The target is the addiction module toxin RelE from Phyllobacterium zundukense.

Target sequence: MKQLKFLGDSIKRLRDFPAFARQDAGYQLDKVQRGEEPDDYKPMPSISRGVAEIRIWDDSGTYRLIYTAKMPDAVCVLSVFQKKTQTTRAQEIRLA

Starting nanobody, numbered sequentially along the chain: QVQLVESGGGLVQAGGSLRLSCAASGFTFSSDDMRWYRQAPGKEREWVAAILSSSDNTYYADSVKGRFTISRDNAKNTVYLQMNSLKPEDTAVYYCNVIVKVDDDEGDNYWGQGTQVTVSA

In silico complex, binder last:
């Protein structure tokens, strides 16, 4: 089971999710740590190979976790944000 | 057209049980996660429980964990909330909720009309 690492302020942002979104995020990340795919995800080759986006749907909006699991020992959460605008999406993505 | 209709609310004494139902129509029921929320007078609506479409995995708010059980019957397009060991603080209007995904970035959020649950001391 891979370790989970959070880059920048991503762990703080995750803790600020609404209760449902936070539980779903934890469940989906746990699946990735076990080598499984999230229930709703999209590869993001435009960012880098091995990077993907977990998509979480809440009544308050949609939430995104940008992650990579290409390392053998870790899953890295690169960015966490609520999808509101295209500008917000660009600002939330950082390279590991 | 998406419709969600809750039923099963009522008046019950503390320690009692109720089973809520949410009948759904107008979308592919088995493809979308189903959720229960509640709203007490003067408070914001809060999430209570969810059941995922993909795995039947269930999530619960800390305040109801161990007392409430969400389930679904795909043949009847119905979601249930079994509420046991009810407390006065569980008094609220309970709402069924679904988000029907439209595309990668958008989903349409649908709510039922709600069913009143009142728990007396």
């Amino acid at each position: 089971m891979k370790q989970l690492k959070f880059l920048g302020d991503s762990i703080k942002r995750l803790r600020d999710f609404p209760a449902f979104a936070r539980q779903d995020a934890g469940y989906q990340l746990d699946k990735v740590q076990r080598g499984e795919e999230p229930d709703d995800y999209k590869p993001m080759p435009s960012i880098s190979r091995g990077v993907a986006e977990i998509r979480i749907w809440d009544d308050s909006g949609t939430y995104r976790l940008i992650y990579t699991a290409k390392m053998p020992d870790a899953v890295c959460v690169l960015s966490v944000f609520q999808k509101k605008t295209q500008t917000t999406r660009a600002q939330e993505i950082r390279l590991a | 057209q998406v419709q969600l209709v809750e039923s099963g609310g009522g008046l019950v004494q503390a320690g009692g049980s109720l089973r809520l139902s949410c009948a759904a129509s107008g979308f592919t029921f088995s493809s979308d996660d189903m959720r229960w929320y509640r709203q007490a007078p003067g408070k914001e609506r809060e999430w209570v429980a969810a059941i995922l479409s993909s795995s039947d995995n269930t999530y619960y708010a800390d305040s109801v964990k161990g007392r409430f059980t969400i389930s679904r019957d795909n043949a009847k397009n119905t979601v249930y909330l079994q509420m046991n060991s009810l407390k006065p603080e569980d008094t609220a209007v309970y709402y069924c909720n679904v988000i029907v995904k439209v595309d990668d970035d958008e989903g349409d959020n649908y709510w039922g009309q709600g069913t009143q649950v009142t728990v007396s001391a």

All structures and binding outcomes here come from computation, and none has been measured.

## Candidate 1

Q: What does D33N/D104E, in CDR1 and CDR3, do to the starting nanobody?

A: It is predicted to bind better and becomes the template, the design that further mutations build on. Binder position 33 has no steady contact either way. The longer E104 keeps the salt bridges to target K42 and R55 and the backbone hydrogen bond to R64, adding packing on K42 and a backbone bond to R55. Extra reach may help, but neither mutation is tested alone.

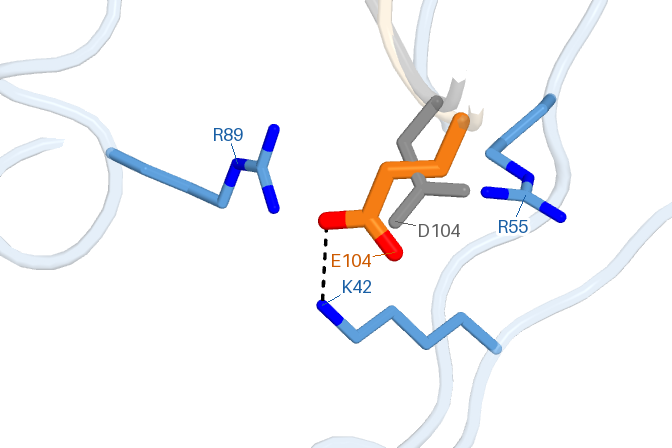
D104E near target K42, R55 and R89, with the old side chain gray, the new one orange and target residues blue. Here and below, any dashes link polar atoms that lie close in one sampled model; the text counts only contacts that most of the models share.

## Candidate 2

Q: How does S55N/Y59W, in CDR2, fare?

A: Predicted affinity falls sharply, so the template stays. Binder N55 still hydrogen-bonds to target Y27. Binder Y59 lies against the target's helical F20, Q23, D24 and Y27 and hydrogen-bonds to D24; tryptophan keeps the packing without that bond. Binder W47 and Y60 also lose their hold on Q23, and N57 its packing on Y27, suggesting that the larger ring displaces its neighbors.

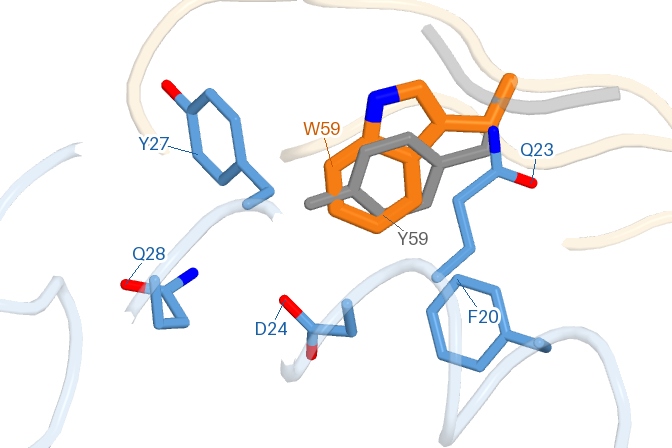
Y59W beside target F20, Q23, D24 and Y27.

## Candidate 3

Q: What about S55D alone?

A: This mutation is expected to enhance affinity and joins the template. Like serine, aspartate hydrogen-bonds to target Y27, but it also packs against that residue. A carboxylate is a good acceptor for a tyrosine hydroxyl, and the snugger fit may explain the gain.

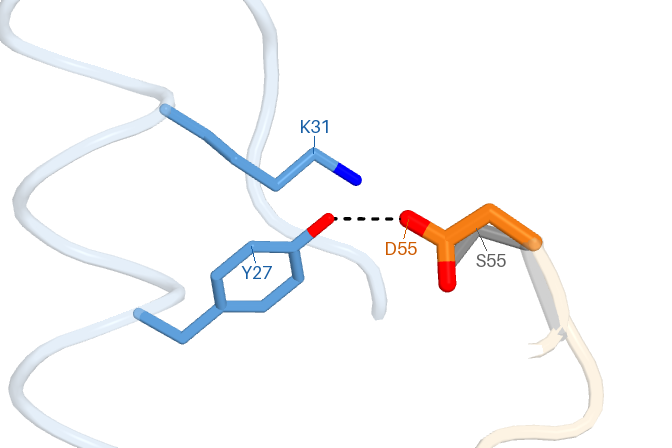
S55D beside target Y27 and K31.

## Candidate 4

Q: What follows from R35V/Y59S/I99L/D105S, spanning all three CDRs?

A: The candidate is predicted to bind far worse and is dropped. No reliable pose emerges, so only the old contacts can be described. Besides Y59 on the helix, binder R35 touches target F20 and bonds to the W57 backbone, I99 rests on W57 and D58, and D105 pairs with R64 and K83. No single mutation can be blamed.

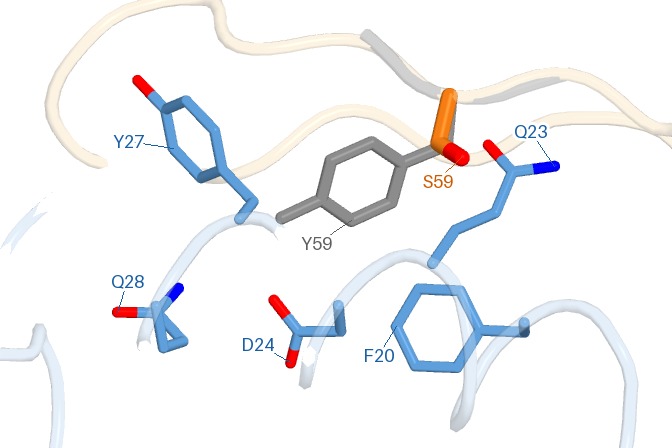
Y59S laid onto the earlier pose, near target F20, Q23, D24 and Y27.

## Candidate 5

Q: What is the effect of Y59G by itself?

A: It is predicted to be very harmful, and the template keeps tyrosine. Glycine only grazes target Q23, giving up the broad helix packing and the hydrogen bond to D24. Binder D55 also stops packing on target Y27. This lone mutation is the clearest evidence that the binder's tyrosine anchors the interface.

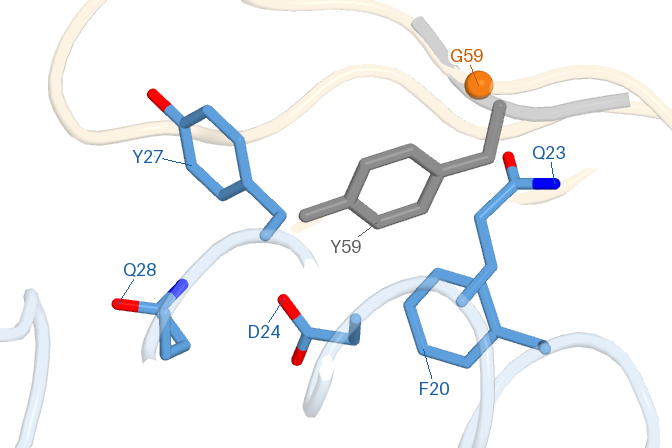
Y59G facing target F20, Q23, D24 and Y27.

## Candidate 6

Q: How does S54P/Y59S/D103T/D105E, in CDR2 and CDR3, compare?

A: It is expected to reduce affinity greatly and is set aside. Binder P54 touches target D39 but cannot donate serine's hydrogen bond, and S59 scarcely reaches the helix. E105 pairs with target K83 but loses R64, while binder position 103 stays peripheral. Binder D55 gains a salt bridge to target K31 yet approaches the like-charged D39. Losing the tyrosine ring is a likely contributor.

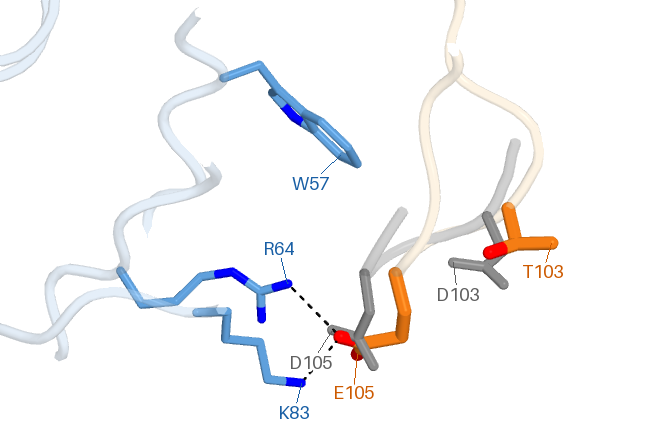
D105E and D103T near target W57, R64 and K83, with the old binder laid onto the new pose.

## Candidate 7

Q: What happens with D55G/E106T, in CDR2 and CDR3?

A: Predicted affinity falls, leaving the template unchanged. Glycine gives up both the hydrogen bond and the packing on target Y27, and neighboring binder S54 loses its bond to target D39. Binder position 106 only brushes target W57 before and after, so the CDR2 mutation is the likelier cause.

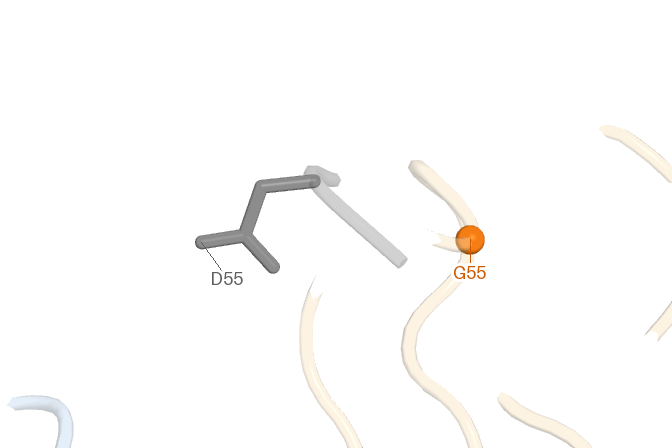
D55G with the old binder laid onto the new pose and no target residue close enough to draw.

## Candidate 8

Q: What comes of R35H/V100I/E104D/E106T, in CDR1 and CDR3?

A: The set is predicted to bind better, and all four mutations enter the template. Binder H35 keeps arginine's packing on target F20 without its bond to the W57 backbone. The restored D104 retains the salt bridges to target K42 and R55 but packs less, while binder I100 and T106 make little or no contact. At target D59, binder N109 gains a hydrogen bond as Y37 loses one. These contacts do not clearly explain the improvement.

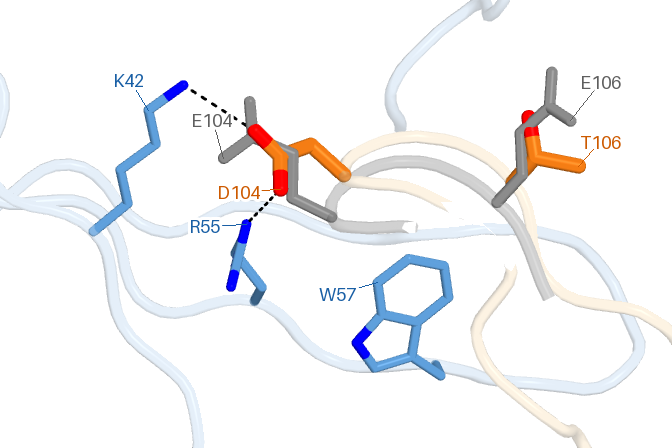
E104D and E106T near target K42, R55 and W57.

## Candidate 9

Q: How does L52Y/S54G/Y59H/T106N, mostly in CDR2, perform?

A: Predicted affinity drops steeply, and the template stands. Binder H59 preserves tyrosine's contacts, and N106 reaches target T87. However, binder Y52 leaves target Y27 for F20, D24 and D39, G54 loses D39, and D55 lets go of Y27. The new contacts apparently fail to make up for the weakened grip on target Y27.

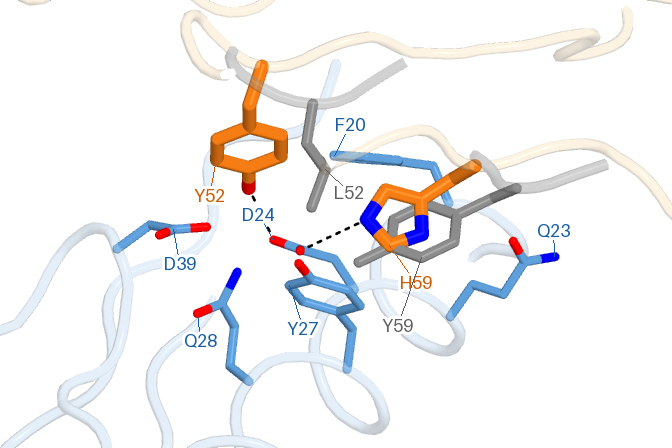
Y59H and L52Y among target F20, Q23, D24, Y27 and D39.

## Candidate 10

Q: What does D104S do on its own in CDR3?

A: It is predicted to be harmless, about level with the template, which keeps aspartate. Serine loses the salt bridges to target K42 and R55 but retains the backbone hydrogen bond to R64. Those charge pairs seem to add little, perhaps because water competes for them.

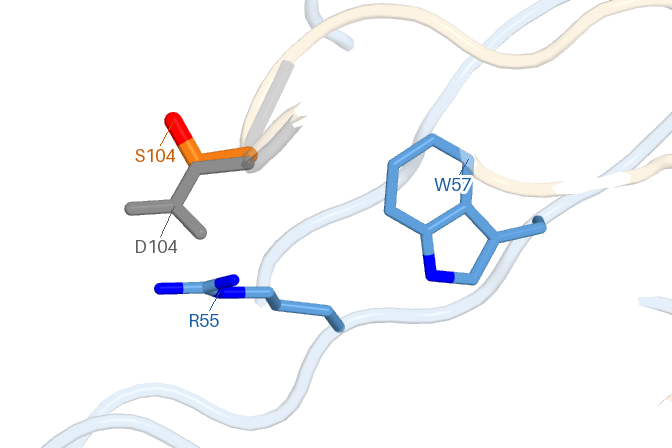
D104S near target R55 and W57, with the old binder laid onto the new pose.

## Candidate 11

Q: What is the outcome of L52Y/S54T/D105Y/N109E, in CDR2 and CDR3?

A: It is expected to reduce affinity severely and is not kept. Its placement on the target is uncertain. In the template, binder L52 and S54 hold target Y27 and D39, D105 pairs with R64, and N109 bonds to D59. Glutamate at 109 could repel target D59, though the cause remains unresolved.

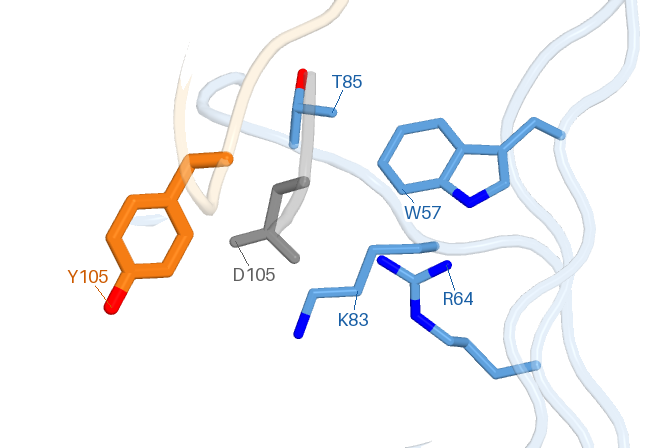
D105Y laid onto the earlier pose, near target W57, R64, K83 and T85.

## Candidate 12

Q: Where does A50G/D55I, in CDR2, lead?

A: The pair is predicted to be strongly harmful and is discarded. Glycine removes the methyl group that touches target F20, and isoleucine neither bonds to nor packs on target Y27. Binder L52 shifts from Y27 to F20, and S54 loses its bond to target D39. Hydrophobic bulk seems a poor substitute for aspartate here, although A50G may share the blame.

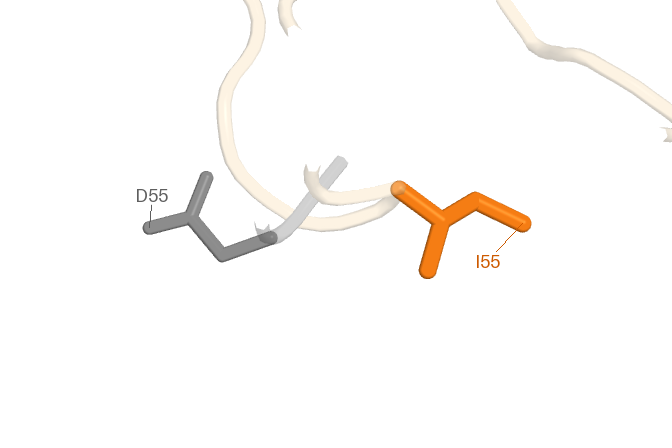
D55I with the old binder laid onto the new pose and no target residue near enough to show.

## Candidate 13

Q: What does S54F/D104G, in CDR2 and CDR3, bring?

A: Predicted affinity falls a long way, with no dependable pose, so the template remains. Phenylalanine cannot make serine's hydrogen bond to target D39 and may crowd it. The salt bridges of binder D104 appeared dispensable with serine, which points toward S54F, but glycine could also loosen CDR3.

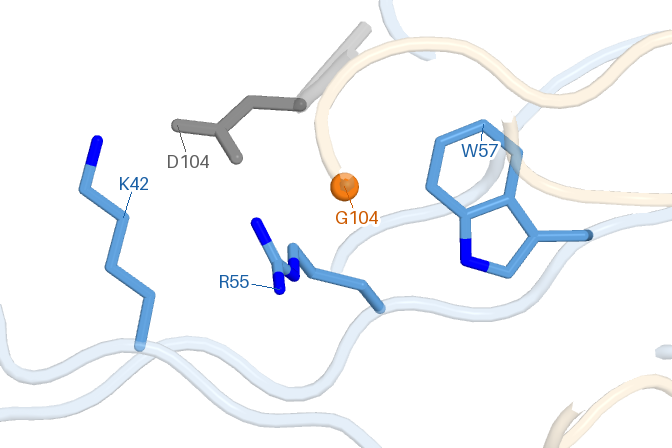
D104G laid onto the earlier pose, near target K42, R55 and W57.

## Candidate 14

Q: How do the larger rings of H35Y/L52F, in CDR1 and CDR2, fare?

A: The candidate is predicted to bind much worse and is rejected. Binder Y35 still packs on target F20, but F52 moves from Y27 to F20 and D24. Binder S54 loses its bond to target D39, D55 its packing on Y27, and Y59 its packing on D24. Despite new contacts elsewhere, the added bulk appears to unsettle CDR2.

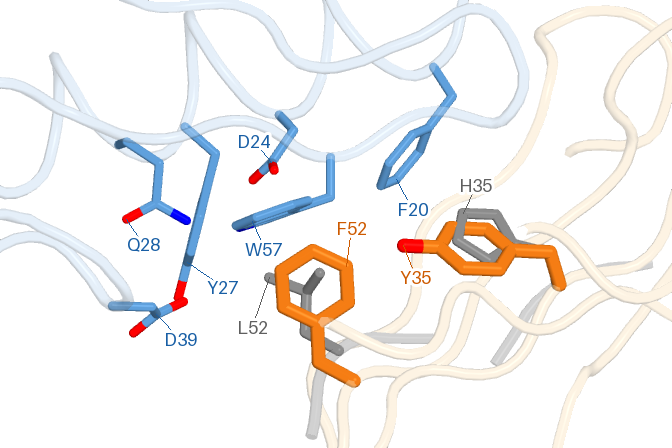
L52F and H35Y among target F20, D24, Y27, D39 and W57.

## Candidate 15

Q: What results from D55R/Y59D, in CDR2?

A: It is expected to reduce affinity sharply and is not carried forward. Without a trustworthy pose, any explanation is tentative. Arginine reverses the charge of the binder residue that holds target Y27, while aspartate removes the anchoring ring and would put a negative charge near target D24.

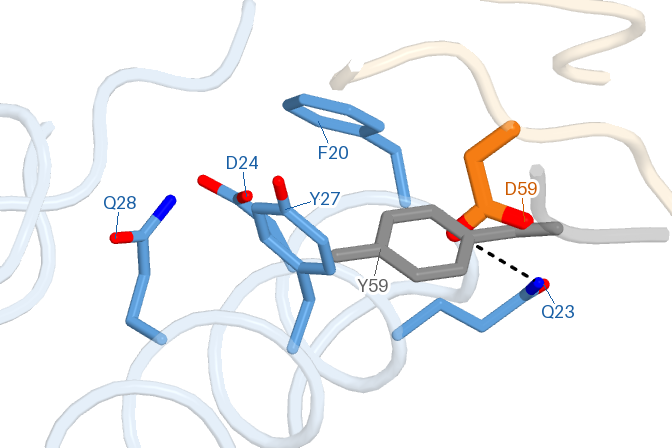
Y59D beside target F20, Q23, D24 and Y27.

## Candidate 16

Q: How does L52I/S54W/Y59N/T106Y, mostly in CDR2, turn out?

A: It is predicted to bind far worse, so the template is retained. Binder I52 loses target Y27, W54 only skims D39, and N59 makes glancing contact with the helix. Binder D55 stops packing on Y27 and nears the like-charged D39. Binder Y106 gains packing on target T85 and Q86, apparently too little to offset the CDR2 losses.

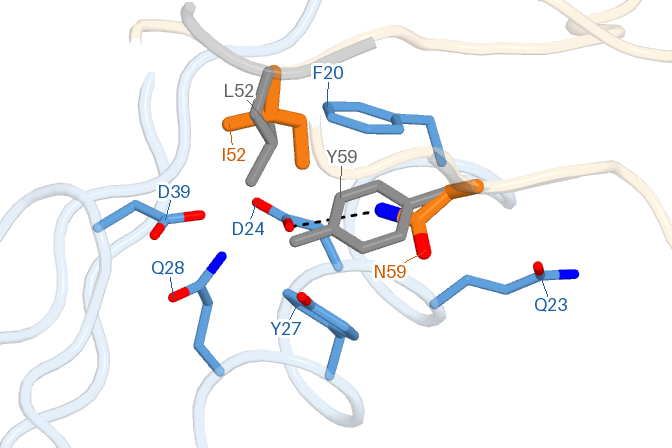
Y59N and L52I near target F20, Q23, D24, Y27 and D39, with the old binder laid onto the new pose.

## The best design and what the target favors

Candidate 8 is the best overall. It carries D33N/R35H/S55D/V100I/E106T relative to the start and is predicted to bind far better, with a confidently modelled interface.

Final sequence: QVQLVESGGGLVQAGGSLRLSCAASGFTFSSDNMHWYRQAPGKEREWVAAILSSDDNTYYADSVKGRFTISRDNAKNTVYLQMNSLKPEDTAVYYCNVIIKVDDDTGDNYWGQGTQVTVSA

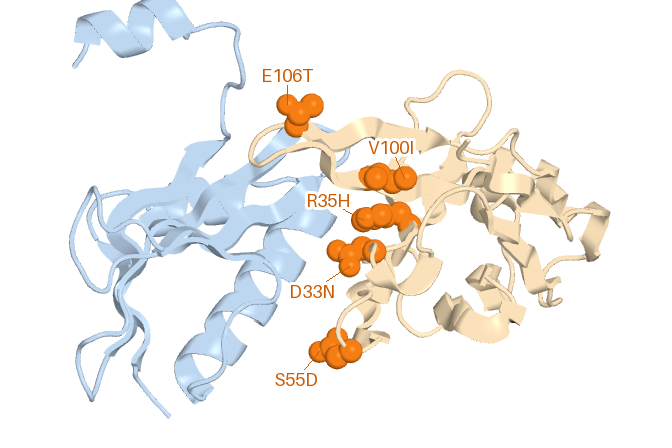
The final complex, with the target pale blue, the binder pale orange and side chains that differ from the start as orange spheres.

The predictions favor a close fit against the target's helical residues. Binder Y59 is central, combining ring packing with a hydrogen bond to target D24; every candidate that replaces it has much lower predicted affinity, though only glycine is tested alone. Binder H35, W47 and A50 cover target F20. Target Y27 suits leucine at binder position 52 and aspartate at 55, while target D39 suits a small hydrogen-bond donor, serine, at 54.

Elsewhere, binder I99 and K101 rest on target W57, with K101 also pairing with D40, and binder Y37, N109 and W111 surround target D59. Binder D104 and D105 meet the target's basic residues, although serine does about as well at 104. The predictions argue against replacing Y59, putting aromatic bulk at 52 or 54, or giving up the contact between binder D55 and target Y27, with the caveat that most of this evidence comes from combined mutations.